Mutations in a minibinder against NirD

The target was the nitrite reductase small subunit NirD.

Target sequence: MLLTLEKNETITWHLACRAEDVPEDGGACALIEGRQVAVFNFTRRGEWYATDNQCPHRQQMALSRGMIGSQGGEPKVACPFHKKTFSLQSGKCLSDKGYEIATYEVRVEDGLVYVAL

Starting binder sequence: NEAEVAYAALERARSFLDFVKNSPELFSLEDMQRYHGAFFRAYQRTPMSKKVRREMKATLKEVKRVIDELAAAQ

This is the structural model for those sequences.
Amino acid sequence: MLLTLEKNETITWHLACRAEDVPEDGGACALIEGRQVAVFNFTRRGEWYATDNQCPHRQQMALSRGMIGSQGGEPKVACPFHKKTFSLQSGKCLSDKGYEIATYEVRVEDGLVYVAL
Amino acid sequence: NEAEVAYAALERARSFLDFVKNSPELFSLEDMQRYHGAFFRAYQRTPMSKKVRREMKATLKEVKRVIDELAAAQ
């Protein structure tokens, strides 16, 4: 039986965590399909964001522990190790043009956080 | 387990202190004050040993001191 072999044709919503497990104005890490995904509860904006947990600078699994905030209205996270900052909307590094992280769609329903991979 | 969660929380608090002391320009004062408040509330709910809790309180107190100094300088 030949199932789908093309990875780019399937985007699936995964249960990541309970919303209550993600700190207000902070982040937590979820393991989805063997990948660490950082989930952010940006409470003062009423918005949720998801990215890779790995900071591409030195491959630290650290972004969920980063500080989140805004820059010119744009939501961002700063990695705790070397302070590389990334847009939570675009994934582009705001402090160094050489880096980028993946971002993912997030939905929160009935107190549960879902991420599209 | 509780010990791993507690040490992770302490590590996050120390990272936060590093941000406010060494890279305050990355975030607005409002962001830093909000994060301090949210972090302080979250840590109060985290089980931890007496020793770790003491280190957490000291760390977050120092964070507040630095933020207050930044606010006073504006």

All structures and outcomes described here were computed, and none reflects a measured affinity.

The first step, Y35Q in the binder's second helix, ranked far higher than the starting design. Tyr35 had lain against the target's Asp25 and Met67 and hydrogen bonded to the backbone of Gly66. Gln35 kept the Met67 contact and bonded instead to the target backbone at Asp25 and Ile68. A slimmer, flexible amide, able to both donate and accept hydrogen bonds, probably fitted these strands better than the ring. This variant became the running best.

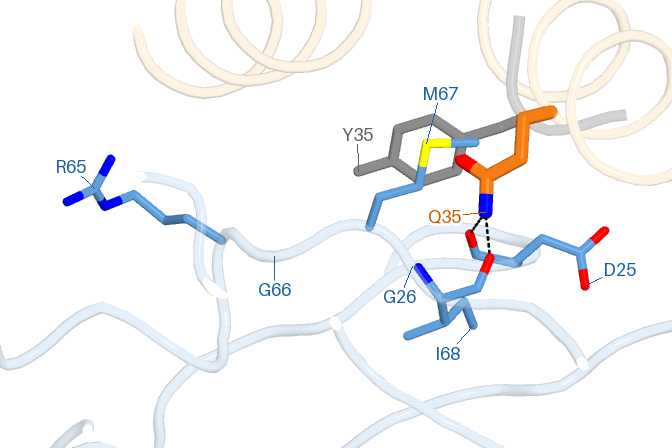
Y35Q, with the old side chain in gray, the new one in orange, and target residues including Asp25, Met67 and Ile68 in blue. These views use one predicted model apiece and draw its polar contacts as dashes; only those that persist from model to model count as bonds in the text.

S23D, in the loop between the first two helices, was predicted to be neutral. Ser23 had only grazed the target's Lys83, whereas the aspartate formed a salt bridge with it. An exposed ion pair often gains little over leaving both charges in water, which may explain the flat result. Ser23 was retained.

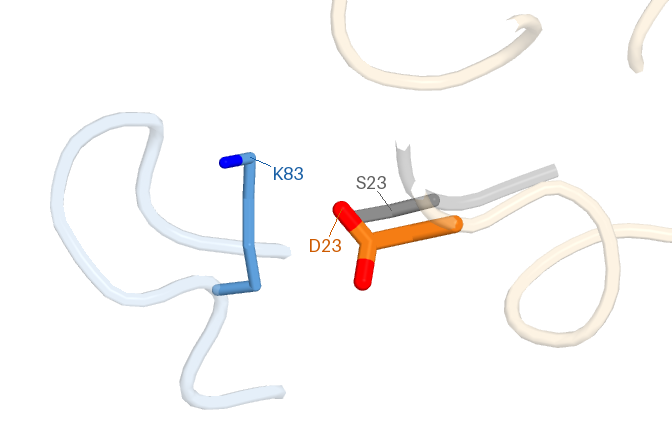
S23D beside the target's Lys83.

With F27Y+Q35M, predicted affinity decreased sharply. The binder's loop residue Phe27 had rested on the target's Met67, Ile68, Gly69, Lys76 and Ala78. Tyrosine kept those contacts and added hydrogen bonds to the backbone of Met67 and Ala78. Met35 touched the target's Asp25, Met67 and Ile68 but lost the glutamine's backbone bonds, and the binder's Asp31 lost its bond to the backbone of target Ser70. Either the missing bonds or the cost of burying a hydroxyl could have been responsible, and neither mutation was kept.

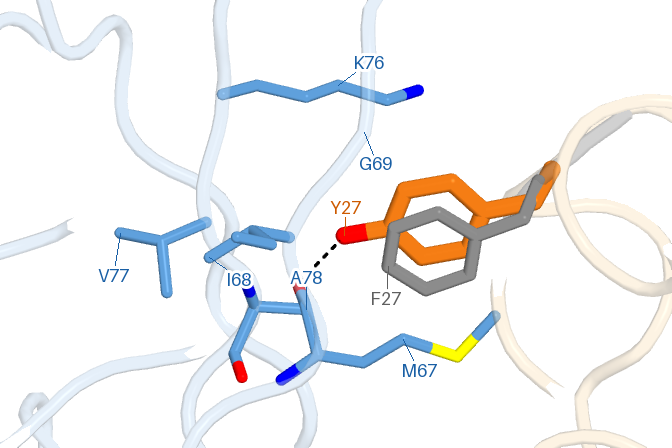
F27Y among target residues Met67, Ile68, Gly69, Lys76 and Ala78.

The next step, E11Y+Q35M, ranked lower than the running best. Glu11, in the binder's first helix, had no stable partner in that model, while Tyr11 lay against the target's Arg65 and hydrogen bonded to it. Met35 again gave up the backbone bonds, keeping only packing with target Asp25 and Met67. Its presence in both losing pairs suggested that position 35 preferred a polar tip, although Q35M was never tested alone.

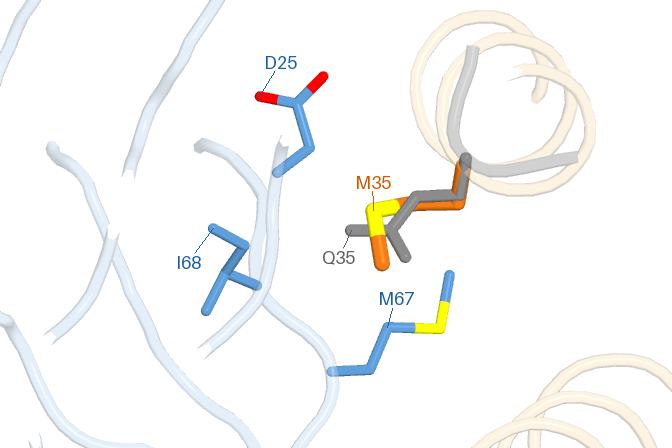
Q35M with the target's Asp25, Met67 and Ile68.

F27D was predicted to be strongly deleterious. The variant could not be placed reliably on the target, so it had no new contacts to interpret. The phenyl ring had covered a largely nonpolar patch around the target's Met67, Gly69 and Ala78, and a short, charged side chain presumably could neither fill that space nor tolerate burial there. Phe27 stayed.

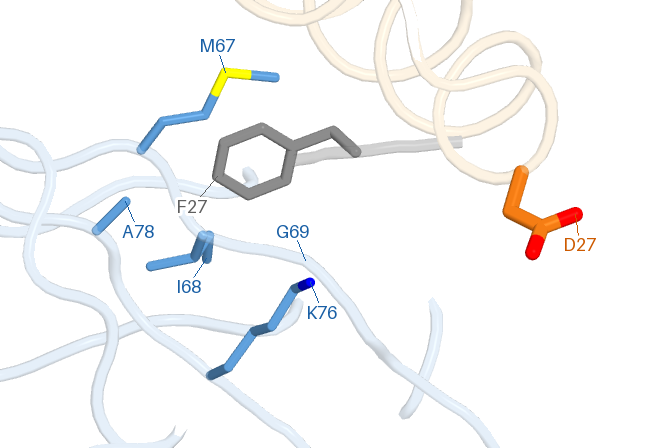
F27D, laid onto the earlier design's pose, near the target's Met67, Gly69, Lys76 and Ala78.

F27S+D31Q ranked far lower and likewise gave no dependable binding mode. Along with the ring, it replaced Asp31 in the binder's second helix, which had sat against the target's Gly69 and bonded to the Ser70 backbone. Given the preceding step, losing Phe27 was a plausible cause, but the contribution of D31Q remained unknown.

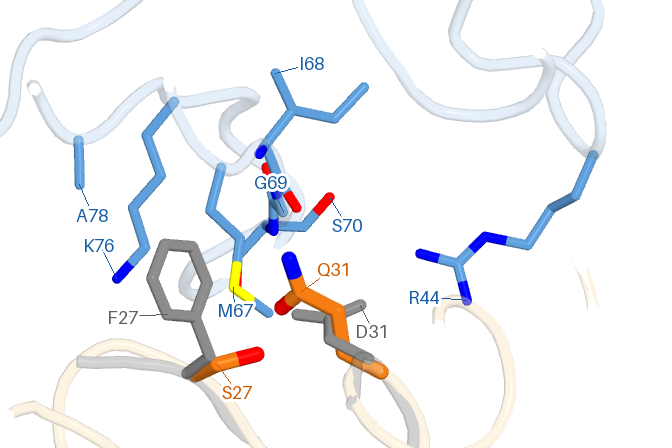
F27S+D31Q, superimposed on the earlier design's pose, with target residues including Arg44, Met67, Gly69 and Ser70.

F19V+Q35R was predicted to be severely damaging. Phe19, in the binder's first helix, had spanned the target's Met67, Ala78, Pro80 and Lys83, and Gln35 had bonded to the target backbone. Valine may have been too short for the first role, or arginine too long and charged for the second. The modelled complex was too uncertain to distinguish these possibilities, and the running best still carried only Y35Q.

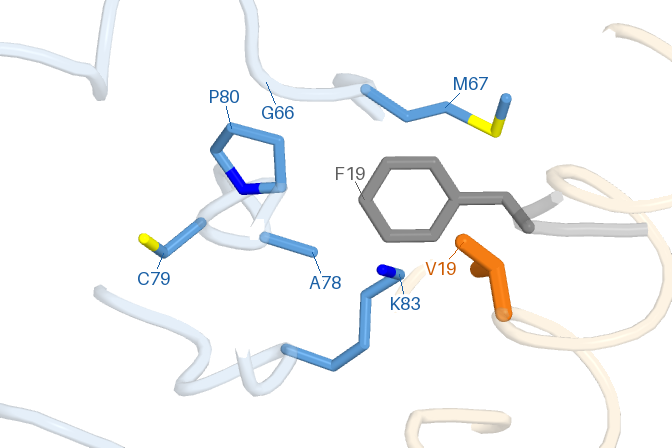
F19V facing the target's Met67, Ala78, Pro80 and Lys83.

With S15I+R34T, predicted affinity increased greatly. Ser15, in the first helix, had hardly reached the target's Arg65 and Pro80, whereas isoleucine settled against the proline ring. In the second helix, Arg34 had held a positive charge close to the target's Arg44, and threonine kept the contact without that charge. Added nonpolar packing and relief of repulsion could both have helped, even as the binder's Gln35 lost its bond to target Ile68. Both mutations joined the running best.

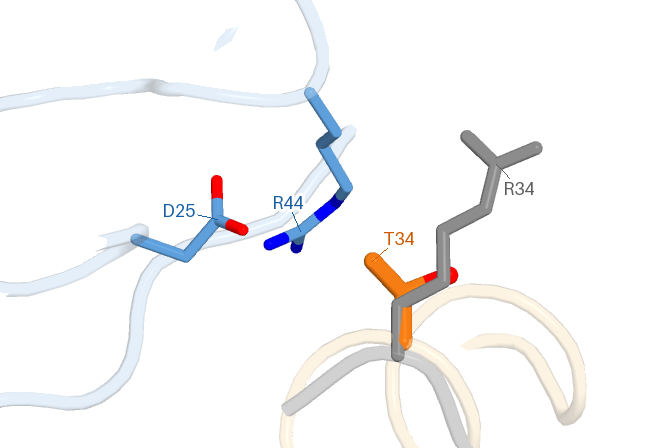
R34T next to the target's Asp25 and Arg44.

F19M+Q35H ranked far below this new running best. Met19 still reached the target's Met67, Ala78 and Pro80 but not Lys83, which the binder's Ser23 now touched. His35 kept the glutamine's contacts and added packing and a backbone hydrogen bond with target Ile68. These contacts did not readily explain so large a drop. The flat ring at 19 or the flexible amide at 35 may have fitted in a way its replacement could not.

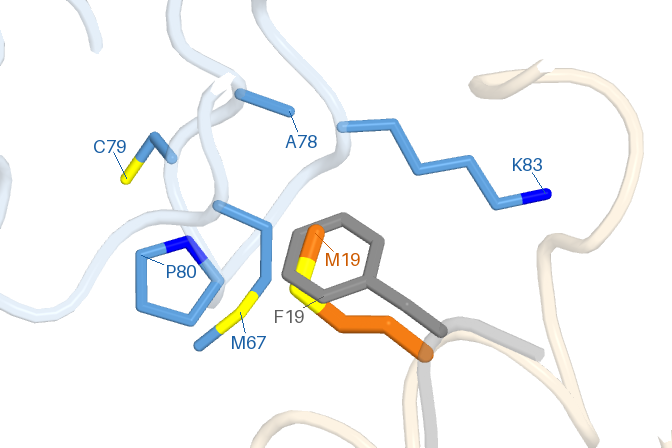
F19M against the target's Met67, Ala78, Pro80 and Lys83.

F39A, in the second helix, was predicted to be tolerated, with essentially no change in rank. Neither phenylalanine nor alanine made a persistent contact with the target, so the position appeared to contribute little to the interface. The running best was left as it was.

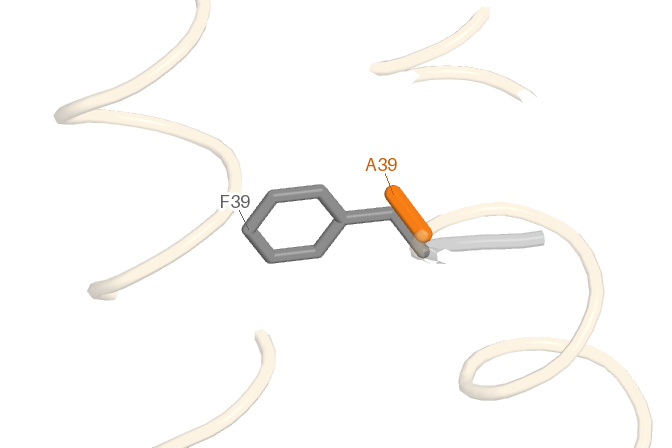
F39A, with no target residue near enough to be drawn.

E11Q left predicted affinity about the same. In the current running best, Glu11 formed a salt bridge with the target's Arg65, and the uncharged glutamine made no lasting contact. The bridge had already come and gone between models, consistent with a loose, peripheral pairing. Glu11 was retained.

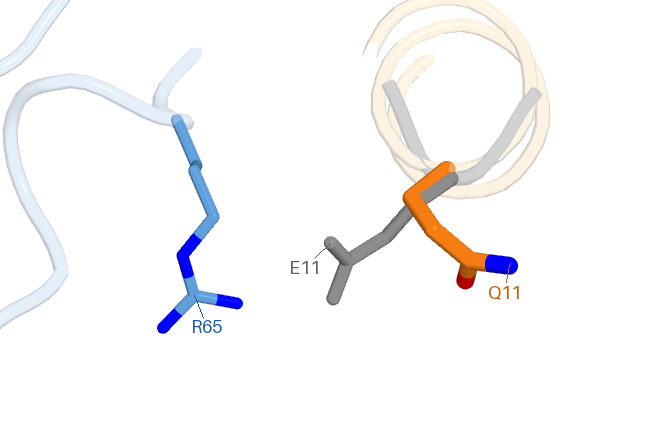
E11Q near the target's Arg65.

A38H, in the second helix, was predicted to be deleterious. Ala38 had sat against the target's Glu24, and histidine made both packing contacts and hydrogen bonds with Glu24 and Asp25. However, the binder's Arg41 and Arg45 both lost their salt bridges to Glu24. The larger side chain seemed to have gained its own contacts at the expense of more valuable ones nearby, and it was not kept.

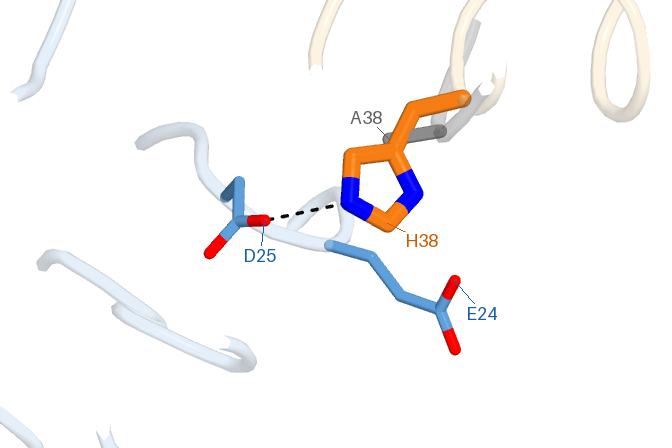
A38H with the target's Glu24 and Asp25.

R41K, about a turn further along that helix, ranked level with the running best. Lysine preserved the salt bridge to the target's Glu24, although the binder's Ala38 no longer touched that residue. Either positive side chain apparently served here, and Arg41 remained.

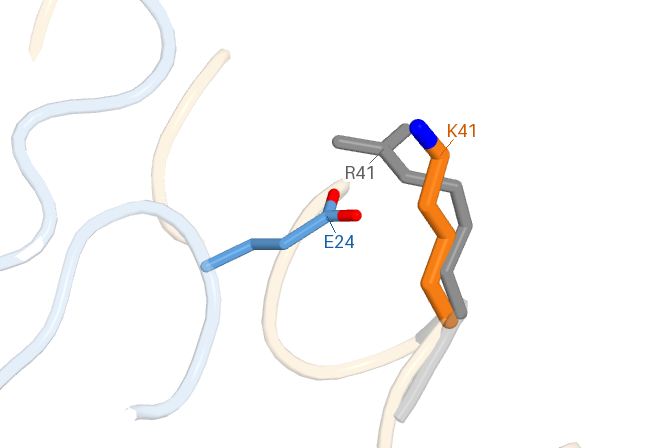
R41K opposite the target's Glu24.

R12F+I15Y, both in the first helix, brought a large decrease in predicted affinity. Arg12 had leaned on the target's Pro23, while phenylalanine lay against Arg65 and Gly66 instead. Tyr15 contacted target Pro80, as isoleucine had. The contacts alone offered no clear cause. Two aromatic rings may have crowded this face of the helix, or the positive charge may have been missed near the target's acidic Glu24 and Asp25.

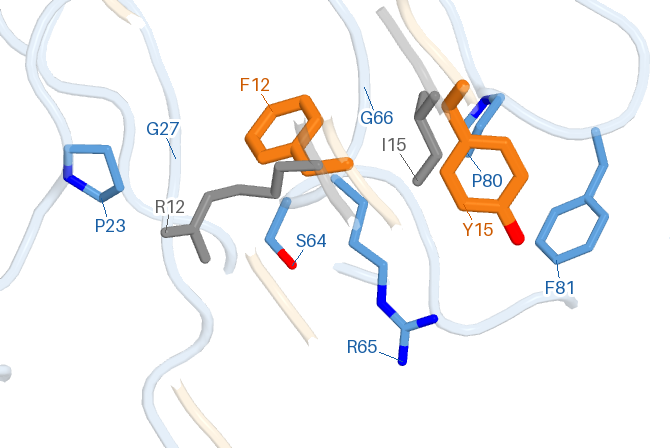
R12F+I15Y with target residues including Pro23, Arg65, Gly66 and Pro80.

S23Q+D31H was predicted to be highly damaging. Gln23 lay against the target's Lys83, while the binder's Leu26 lost its contact there. His31 still touched target Gly69 but exchanged the aspartate's salt bridge to Arg44 and backbone bond to Ser70 for a backbone bond to Ile68. Since position 23 had accepted aspartate earlier, D31H was the likelier cause, though this step did not isolate it. Neither mutation was carried forward.

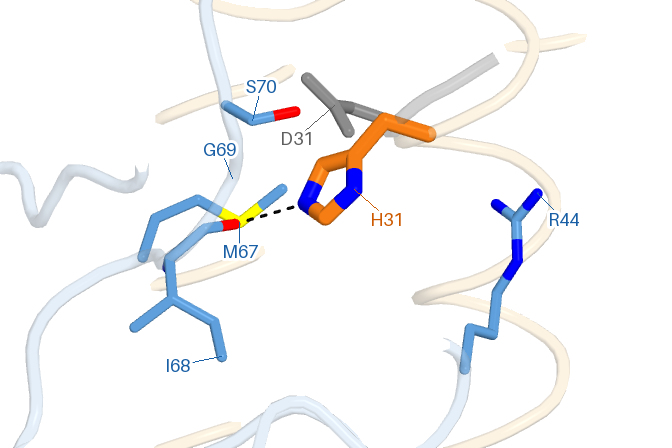
D31H among the target's Arg44, Ile68, Gly69 and Ser70.

F16I+F39A was predicted to be beneficial and became the running best. Ile16, in the first helix, rested on the target's Met67 as phenylalanine had, and position 39 still had no regular partner. The differences lay elsewhere: the binder's Arg12 gained hydrogen bonds to the backbone of target Glu24 and Asp25, its Thr34 reached target Asp25, and its Asp31 lost the bridge to target Arg44. Because F39A alone had been neutral, F16I probably drove the gain, perhaps by letting the helices seat differently around a smaller side chain.

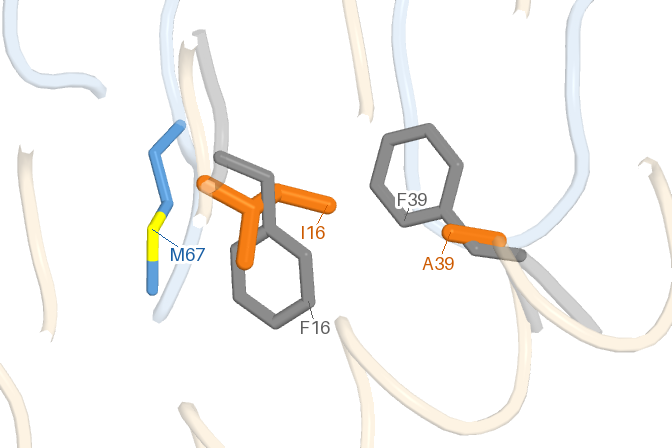
F16I+F39A, shown with the target's Met67.

R12N+D18V, both in the first helix, ranked far lower and was set aside. Asn12 lost the arginine's bonds to the backbone of target Glu24 and Asp25, and Val18 only brushed target Lys83, with which Asp18 had formed a salt bridge. The binder's Thr34 also lost its contact with target Asp25 and its hydrogen bond to Arg44. New contacts from the binder's Glu11, Asp31 and Gln35, to the target's Arg65, Arg44 and Ile68 respectively, evidently did not compensate. Either mutation, or both, could have caused the drop.

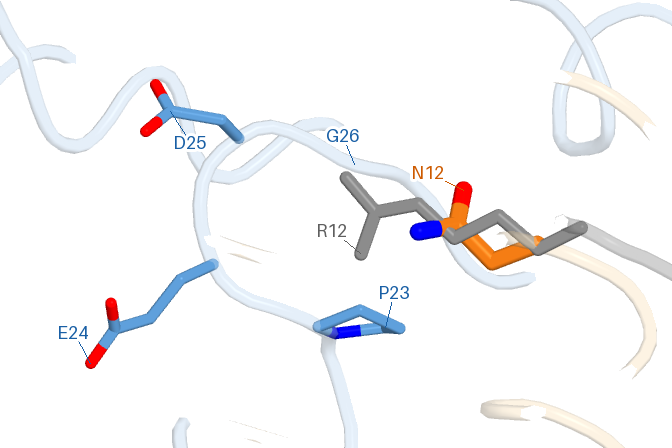
R12N beside the target's Pro23, Glu24, Asp25 and Gly26.

The best design overall carried S15I+F16I+R34T+Y35Q+F39A. It ranked far higher than the start, and its interface was predicted with confidence.

Final binder sequence: NEAEVAYAALERARIILDFVKNSPELFSLEDMQTQHGAAFRAYQRTPMSKKVRREMKATLKEVKRVIDELAAAQ

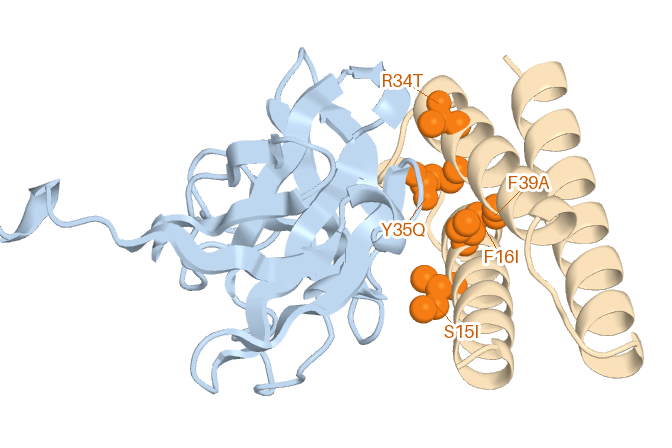
The final complex, with the target in pale blue, the binder in pale orange, and side chains that differ from the start as orange spheres.

Taken together, the predictions favored a nonpolar center covering the target's Met67, Ala78 and Pro80. On the binder this meant phenylalanine at 27, which had the most direct support, and probably at 19, accompanied by isoleucines at 15 and 16. Beside that center, glutamine was the preferred residue at 35, where it bonded to the target backbone, and a small, uncharged threonine at 34 appeared to suit the target's Arg44.

Around the rim, the favored design paired the binder's Arg12 with the target backbone at Glu24 and Asp25, its Asp18 with target Lys83, and its Asp31 with the backbone of target Ser70, although these positions were only mutated in pairs. It also kept positive residues at 41 and 45 facing target Glu24, with a small alanine at 38. Binder positions 11, 23 and 39 tolerated the single mutations tried. The predictions argued against a small polar residue at 27 and extra bulk at 38, and less directly against a positive charge at 34. They also gave no reason to add hydrogen bonds for their own sake, since several variants that gained one ranked lower.